# Mutating a nanobody against an OmpR family regulator

Our target is a DNA-binding response regulator of the OmpR family from Sphingobium jiangsuense.

Target sequence: MNGETPAALDTRVERLHLLVVDAQAAAREAMARRFSHMRYDVILAENAATALEALSAWRFDVLLVDMGLTDPDGVETLRRMRVSGLLRGAPVLAIAPHGEDALALRALEAGADDHVAKPFDFDVVDLRLRHMVRRARRLEQMVRHNEALDARIARRAMELGETRAELEELRADRGRLISSIQALNEEIARLSGRLN

Starting nanobody, numbered sequentially along the chain: QVQLVETGGGLVQPGGSLRLSCAASGFPFRFSGMGWARQVPGKGLEWVSYIINDGYAYYQDSVKGRFTISRDNAKSTVYLQMNSLKPEDTAVYYCATNRWNRVDPDAFDSWGQGTQVTVSS

Predicted structure:
Amino acid sequence: MNGETPAALDTRVERLHLLVVDAQAAAREAMARRFSHMRYDVILAENAATALEALSAWRFDVLLVDMGLTDPDGVETLRRMRVSGLLRGAPVLAIAPHGEDALALRALEAGADDHVAKPFDFDVVDLRLRHMVRRARRLEQMVRHNEALDARIARRAMELGETRAELEELRADRGRLISSIQALNEEIARLSGRLN
Amino acid sequence: QVQLVETGGGLVQPGGSLRLSCAASGFPFRFSGMGWARQVPGKGLEWVSYIINDGYAYYQDSVKGRFTISRDNAKSTVYLQMNSLKPEDTAVYYCATNRWNRVDPDAFDSWGQGTQVTVSS
Repeated sequence: MNGETPAALDTRVERLHLLVVDAQAAAREAMARRFSHMRYDVILAENAATALEALSAWRFDVLLVDMGLTDPDGVETLRRMRVSGLLRGAPVLAIAPHGEDALALRALEAGADDHVAKPFDFDVVDLRLRHMVRRARRLEQMVRHNEALDARIARRAMELGETRAELEELRADRGRLISSIQALNEEIARLSGRLN
Repeated sequence: QVQLVETGGGLVQPGGSLRLSCAASGFPFRFSGMGWARQVPGKGLEWVSYIINDGYAYYQDSVKGRFTISRDNAKSTVYLQMNSLKPEDTAVYYCATNRWNRVDPDAFDSWGQGTQVTVSS
């Protein structure tokens, strides 16, 4: 490894669109401030209704949902977001109180892709959010690739069918030609016998 | 199409007050970050204040305690209340947005036409 880090390495960090759903105004402000400095464009929602409005207005790369929501609670909020179809593949990270394994399980069952417990480190959450985004995008790419392969298979099957039909037609034509040649050969033989 | 229309500029004496308004349309205002910037004679464009969609506000050090940014999401309007005005506040004030609610003064991507504020005795 003769390469100490090359001086011109491209280390850009992608700017992500993040929806934060949290009932506590102080928490929303802290998240907006901290994540804005970590290359996120942050939209804030205080409850499920506001979150769904935001999802209608923007496409997000990732969501952060605090399970301490009320009217409806966090679990029902996750269900509503998932059923709405508005997530468009964006992964969801749930925030749950420390030691609340049952709530974390319910969040995952309701559609969260991962969870973190309070208290949390913003650097750790950033890494989890970005990992979830990369995983979600990789899956989307694989689905698109498979759909393209399926279309190619369907087209090849149609082309094979057409080629088989052409082959069958050529075989029939060959058969008719052979019969004609045989008839002509019989006539020639008959005519040649008369000349001798 | 994004449209931002500023009003409320004018001439005011030192120590006076002025309230700027910015009517916004053509984008989801209630979820967008909004801000004010100013063009001071002899200086480049500088940011003044920024407000996120949740209502939390940020201010340049030179205006903290004197200026207050606010928003009325029902009217799609952002305001800048300017108190204790000084001659150095003389500038053209621009309303701006980054539509994506970025907490970054340099991230504005749409601007109004500006309104003149002159502070002189």

Every structure and outcome here is computed, and none has been confirmed by experiment.

## Trial 1: Asparagine 53 to phenylalanine

We begin in the binder's CDR2, where Asn53 hydrogen-bonds to the backbone of target Leu44. With phenylalanine there, predicted affinity stands below that of the baseline, our best design so far, so we keep the starting sequence. The mutant cannot be placed reliably, but a phenyl ring has no way to supply that hydrogen bond, which may explain the loss.

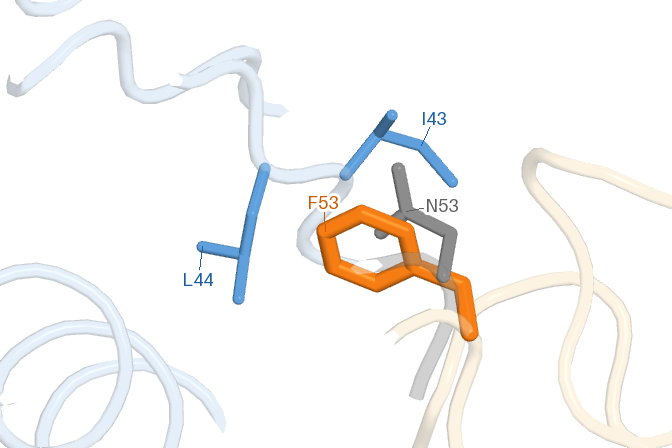
Asparagine 53 to phenylalanine beside target Ile43 and Leu44, with the old side chain gray, the new one orange and target residues blue. In every panel, a dashed line is a polar contact in that particular model; only those that persist from model to model count as bonds in the text.

## Trial 2: Arginine 30 to phenylalanine

In CDR1, Arg30 forms a salt bridge with Glu53 on a target helix. Given phenylalanine instead, we would expect diminished binding, and the arginine stays. Again the binding geometry is uncertain. Plausibly, an uncharged ring is a poor partner for an acidic patch.

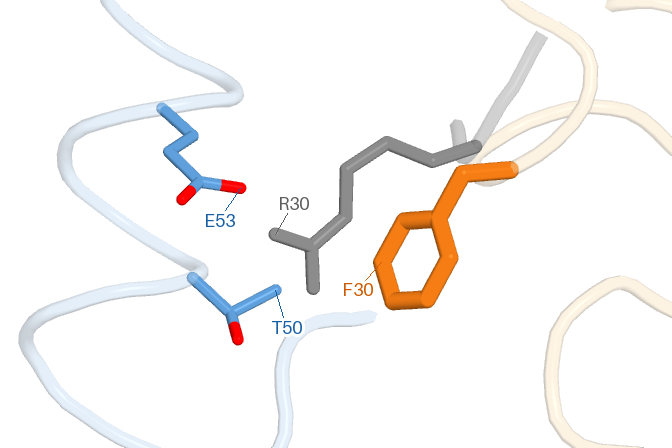
Arginine 30 to phenylalanine, with target Thr50 and Glu53.

## Trial 3: Isoleucine 52 to asparagine

Back in CDR2, Ile52 rests against target Leu44. Asparagine is predicted to strengthen binding, and this becomes our baseline.

Asn52 only grazes target Glu29 and Leu44. Elsewhere, binder Arg99 settles against target Trp58, and binder Asp54 comes near the similarly charged target Glu46. Binder Phe31 and Val103 lose their packing with target Trp58 and Ser36, respectively. This mixed exchange does not clearly explain the gain.

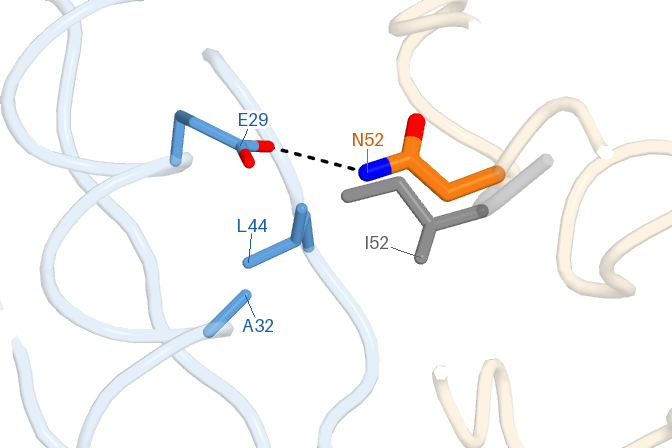
Isoleucine 52 to asparagine, with target Glu29, Ala32 and Leu44.

## Trial 4: Tyrosine 56 to threonine

Tyr56, also in CDR2, lies against Glu29 on a target helix. The threonine variant performs far worse than the baseline in the prediction, so we keep tyrosine. We get no dependable structure to inspect, though a short side chain that branches close to the backbone may simply fail to reach the glutamate.

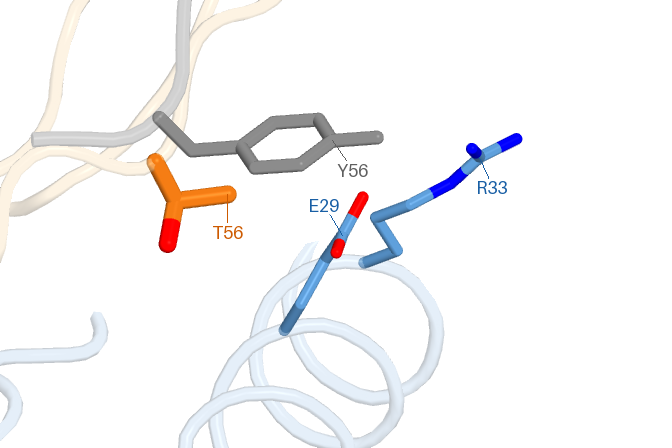
Tyrosine 56 to threonine, with target Glu29 and Arg33.

## Trial 5: Proline 105 to glutamate

Now to CDR3, where Pro105 makes no persistent contact with the target. Under this mutation, predicted affinity moves sharply upward, and we carry Glu105 forward alongside Asn52.

The glutamate makes no persistent contact either, so look at its neighbors. Binder Asp104 gains a salt bridge to target Arg15, and binder Val103 returns to target Ser36. Proline restricts the backbone, and removing it may let the loop settle into a better fit.

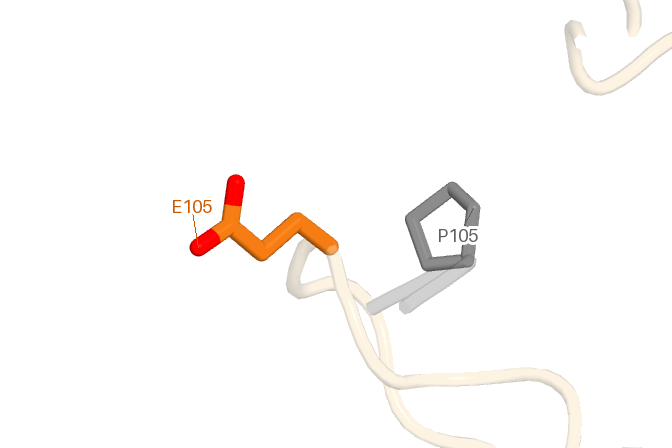
Proline 105 to glutamate, with the old binder laid onto the new pose and no target residue near enough to draw.

## Trial 6: Tryptophan 100 to serine

Trp100 in CDR3 spreads its rings across target His17, Asp41 and Ile43 on the strands, and Trp58 and Phe60 in a loop. With serine, computed affinity stands far below the baseline's, and we discard the mutation.

Ser100 merely brushes target Ser36, Tyr40, Asp41 and Val42, and the contacts just gained by binder Val103 and Asp104 disappear. The large ring system probably both fills this site and steadies the loop.

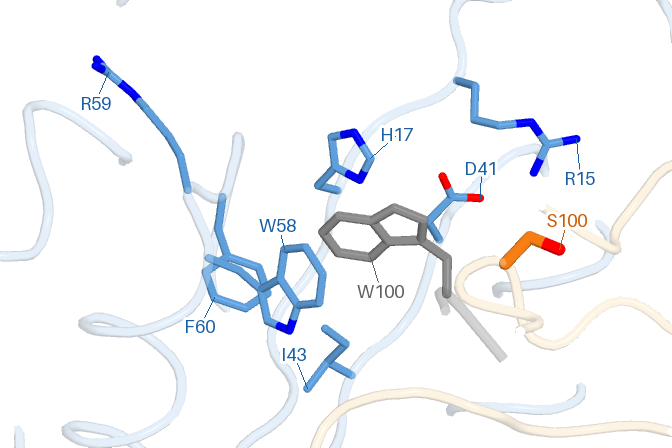
Tryptophan 100 to serine, with target Arg15, His17, Asp41, Ile43, Trp58, Arg59 and Phe60.

## Trial 7: Tyrosine 58 to phenylalanine

The binder's Tyr58, in CDR2, makes only glancing contact with target Glu29. Given phenylalanine, we would expect essentially unaltered binding, and the baseline stays. Phe58 has no lasting target contact, which suggests that the hydroxyl and its light touch contribute little.

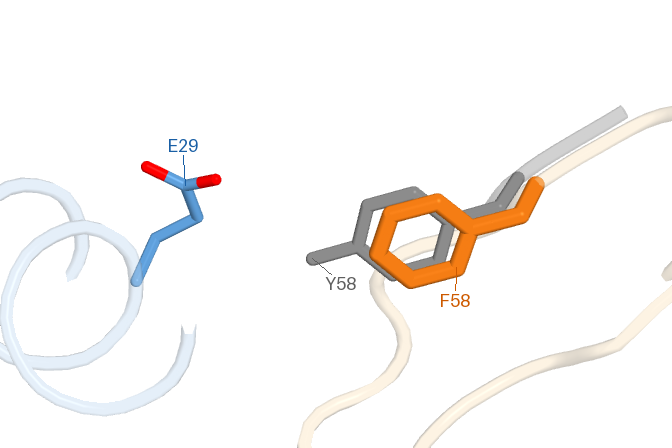
Tyrosine 58 to phenylalanine, with target Glu29.

## Trial 8: Aspartate 54 to glutamate

Asp54 in CDR2 sits against target Arg28 and Leu44 and forms a salt bridge with that arginine, while lying near the acidic target Glu46. Glutamate is predicted to weaken binding greatly, so aspartate remains. No trustworthy pose emerges. Since the charge is unchanged, we can infer that the extra methylene is hard to accommodate.

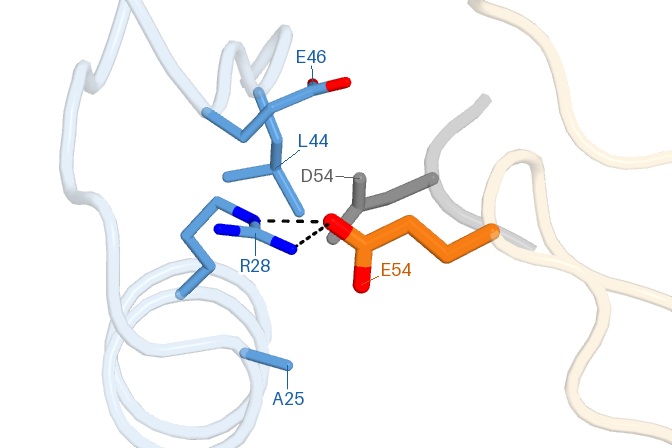
Aspartate 54 to glutamate, with target Ala25, Arg28, Leu44 and Glu46.

## Trial 9: Tryptophan 100 to phenylalanine

We return to CDR3's Trp100 and its contacts with target His17, Asp41, Ile43, Trp58 and Phe60. The phenylalanine variant is predicted to perform worse than the baseline, and we keep tryptophan.

Phe100 holds most of those contacts and makes a backbone-to-backbone hydrogen bond with target Val42, but it misses target Phe60. The penalty is milder than with serine, consistent with a site that rewards a large aromatic surface.

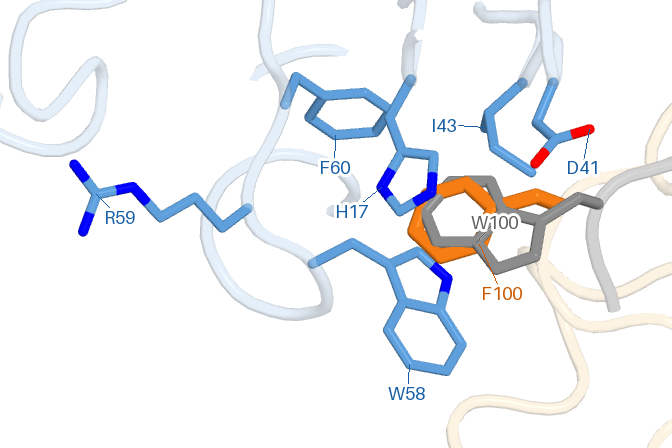
Tryptophan 100 to phenylalanine, with target His17, Asp41, Ile43, Trp58, Arg59 and Phe60.

## Trial 10: Tyrosine 56 to leucine

Here again is CDR2's Tyr56, leaning on target Glu29. With leucine, modelled affinity does not appreciably move, and the baseline keeps tyrosine. Leu56 preserves the Glu29 contact. Set this beside threonine, and the position seems to need enough nonpolar reach, with neither a ring nor a hydroxyl required.

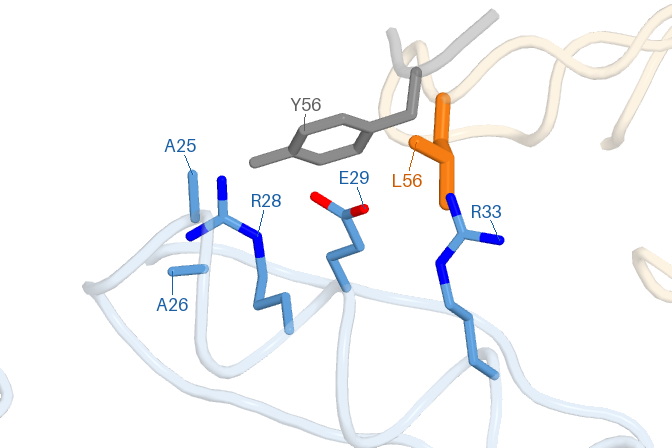
Tyrosine 56 to leucine, with target Ala25, Ala26, Arg28, Glu29 and Arg33.

## Trial 11: Aspartate 54 to asparagine

This mutation keeps the size of binder Asp54, which pairs with target Arg28 beside Leu44 and Glu46, but removes its charge. Predicted affinity stands far below the baseline's, so we set it aside.

Asn54 still nestles against target Arg28 and Leu44, and it hydrogen-bonds to that arginine and to the backbone of target Ala25. Apparently, neither those bonds nor relief from repulsion by Glu46 makes up for the salt bridge.

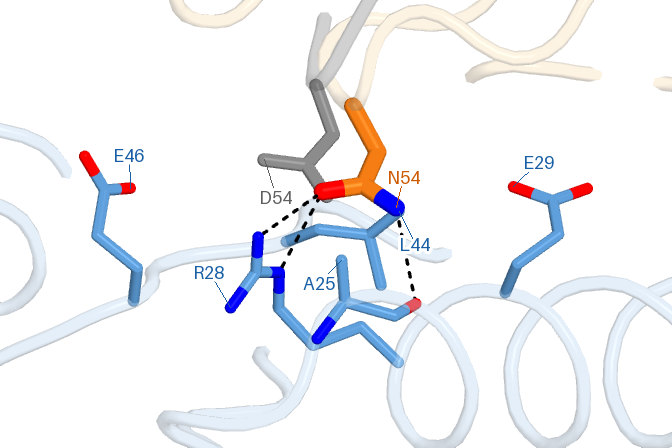
Aspartate 54 to asparagine, with target Ala25, Arg28, Glu29, Leu44 and Glu46.

## Trial 12: Proline 28 to glycine

In CDR1, Pro28 tucks against target Ala57 and Trp58, where a helix gives way to a loop. Given glycine, we would expect greatly diminished binding, and proline stays.

Gly28 has no stable target contact, and binder Phe31 loses a backbone hydrogen bond to target Trp58. Unlike the proline at 105, this one touches the target, and it likely provides both a packing surface and useful stiffness.

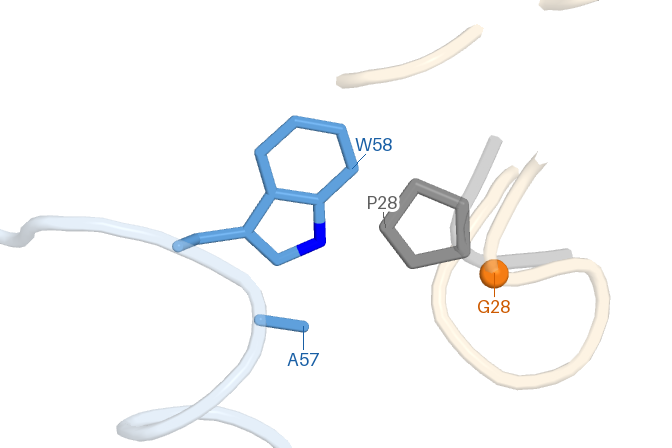
Proline 28 to glycine, with target Ala57 and Trp58.

## Trial 13: Aspartate 54 to tyrosine

Next we put an aromatic ring in place of binder Asp54, the salt-bridge partner of target Arg28. This severely weakens predicted binding, and we retain aspartate. The mutant's placement is uncertain. Taken with glutamate and asparagine, the result suggests that this spot needs short length and negative charge together.

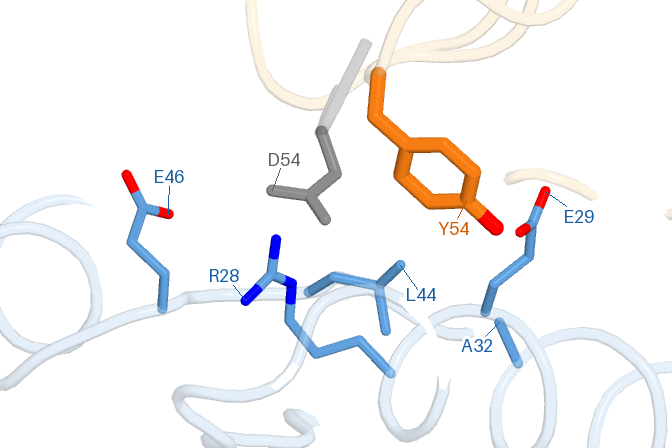
Aspartate 54 to tyrosine, with target Arg28, Glu29, Ala32, Leu44 and Glu46.

## Trial 14: Arginine 30 to glutamine

In the current baseline, CDR1's Arg30 makes its salt bridge with target Glu46 rather than Glu53. The glutamine variant is predicted to perform far worse, so the arginine stays.

Gln30 finds no consistent partner, and the binder shifts. Its Phe31 leaves target Ile43, its Arg102 stops resting on target Arg15, and its Asp54 moves away from target Glu46. Both replacements at position 30 remove the positive charge, which probably helps hold the binder in place.

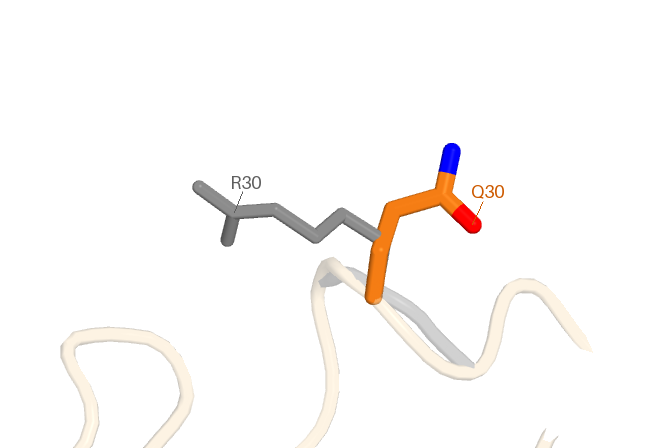
Arginine 30 to glutamine, with the old binder laid onto the new pose and no target residue near enough to draw.

## Trial 15: Arginine 102 to asparagine

Arg102 in CDR3 forms a salt bridge with target Asp41 and lies against target Arg15, despite their shared charge. Under this mutation, computed affinity moves steeply downward, and the baseline stands.

Asn102 hydrogen-bonds to Asp41, but binder Phe31 loses its backbone bond to target Trp58, and binder Val103 leaves target Ser36. A short, neutral amide seems an inadequate substitute for the long, charged arginine.

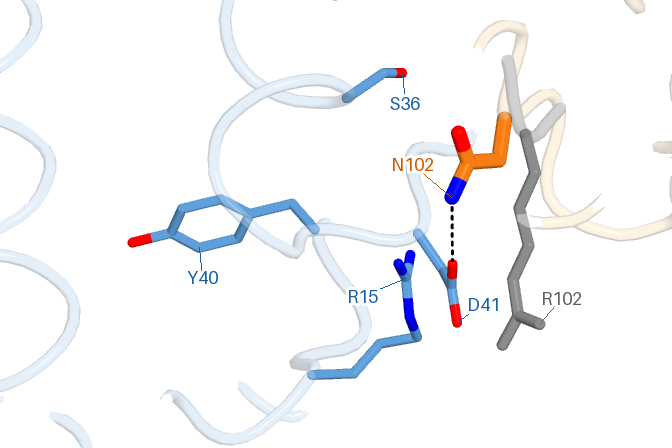
Arginine 102 to asparagine, with target Arg15, Ser36, Tyr40 and Asp41.

## Trial 16: Phenylalanine 31 to tryptophan

Phe31 in CDR1 fits between target Ile43 on a strand and Thr50, Glu53 and Ala54 on a helix, while its backbone hydrogen-bonds to target Trp58. With tryptophan, predicted affinity stands below the baseline's, and we keep phenylalanine.

Trp31 retains all of this and also presses against target Ala57 and Trp58. The contacts therefore do not explain the loss, though the larger ring may crowd the site.

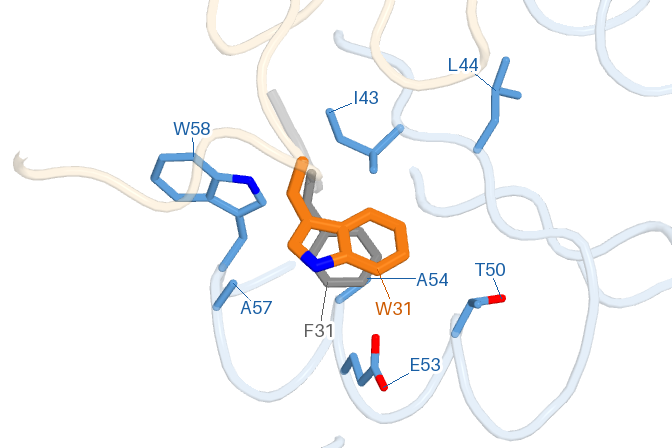
Phenylalanine 31 to tryptophan, with target Ile43, Leu44, Thr50, Glu53, Ala54, Ala57 and Trp58.

## Trial 17: Asparagine 53 to valine

We revisit CDR2's Asn53 and its hydrogen bond to the backbone of target Leu44. Given valine, we would expect much poorer binding, so asparagine remains.

Val53 touches Leu44 without bonding to it. Binder Arg30 loses its salt bridge to target Glu46, binder Asp54 no longer lies against target Arg28, and binder Phe31 trades its backbone bond to target Trp58 for packing. Like phenylalanine, valine lacks a polar group, so the asparagine's hydrogen bond probably helps align the interface.

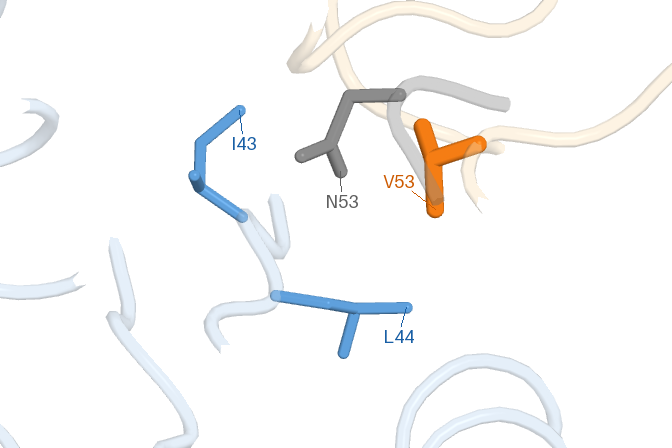
Asparagine 53 to valine, with target Ile43 and Leu44.

## Trial 18: Arginine 102 to tyrosine

Now tyrosine replaces CDR3's Arg102, which pairs with target Asp41 alongside target Arg15. The mutation is predicted to weaken binding greatly, and we leave it behind.

Tyr102 holds no steady contact, and the binder repositions. Its Arg30 and Asp104 lose their salt bridges to target Glu46 and Arg15, respectively, and its Val103 leaves target Ser36. With the asparagine result, this points to the charge pairing with Asp41, which bulk apparently cannot replace.

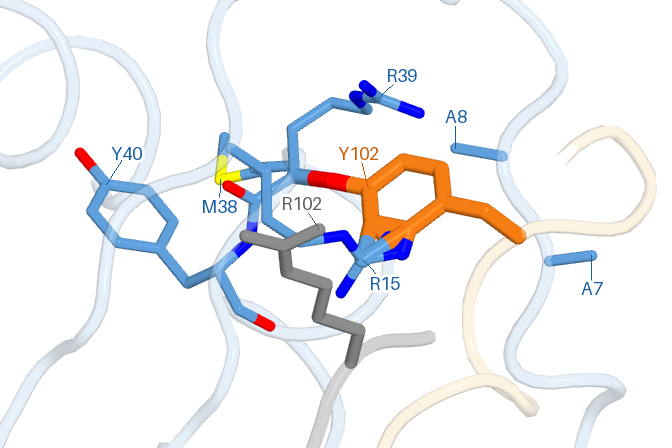
Arginine 102 to tyrosine, with the old binder laid onto the new pose and target Ala7, Ala8, Arg15, Met38, Arg39 and Tyr40 drawn.

## What this target wants

Our best design carries isoleucine 52 to asparagine and proline 105 to glutamate. It is predicted to bind far better than the starting nanobody, and its interface is modelled with confidence.

Final sequence: QVQLVETGGGLVQPGGSLRLSCAASGFPFRFSGMGWARQVPGKGLEWVSYINNDGYAYYQDSVKGRFTISRDNAKSTVYLQMNSLKPEDTAVYYCATNRWNRVDEDAFDSWGQGTQVTVSS

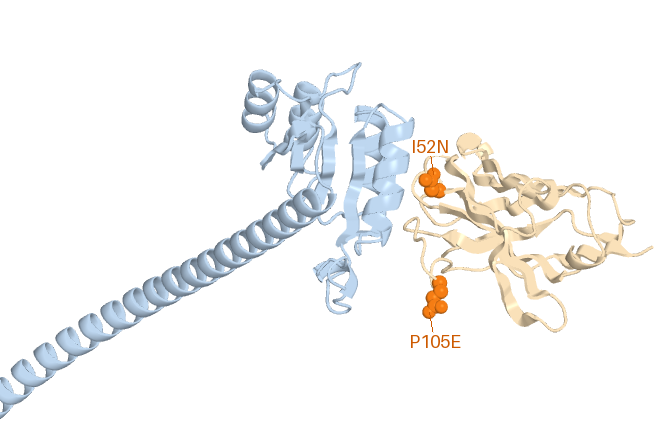
The final complex, with the target pale blue, the binder pale orange and the side chains that differ from the start as orange spheres.

The predictions favor a binder that covers the target's surface around Ile43 and Trp58 with well-matched rings: tryptophan at 100, phenylalanine at 31 and proline at 28. At binder position 56, tyrosine or leucine reaches target Glu29, while position 58 can spare its hydroxyl.

Around that packing, they favor precise polar partners. The binder's Asn53 serves the backbone of target Leu44, its Asp54 pairs with target Arg28, its Arg30 with target Glu46, and its Arg102 with target Asp41. They also favor asparagine at 52 and glutamate at 105. Neither makes a firm contact, so both probably act indirectly, with Glu105 perhaps letting binder Asp104 reach target Arg15.

Finally, the predictions argue against neutralizing the charges at 30, 54 or 102, lengthening Asp54, or putting a hydrophobic side chain at 53. They likewise disfavor shrinking Trp100, enlarging Phe31, and placing glycine at 28 or threonine at 56.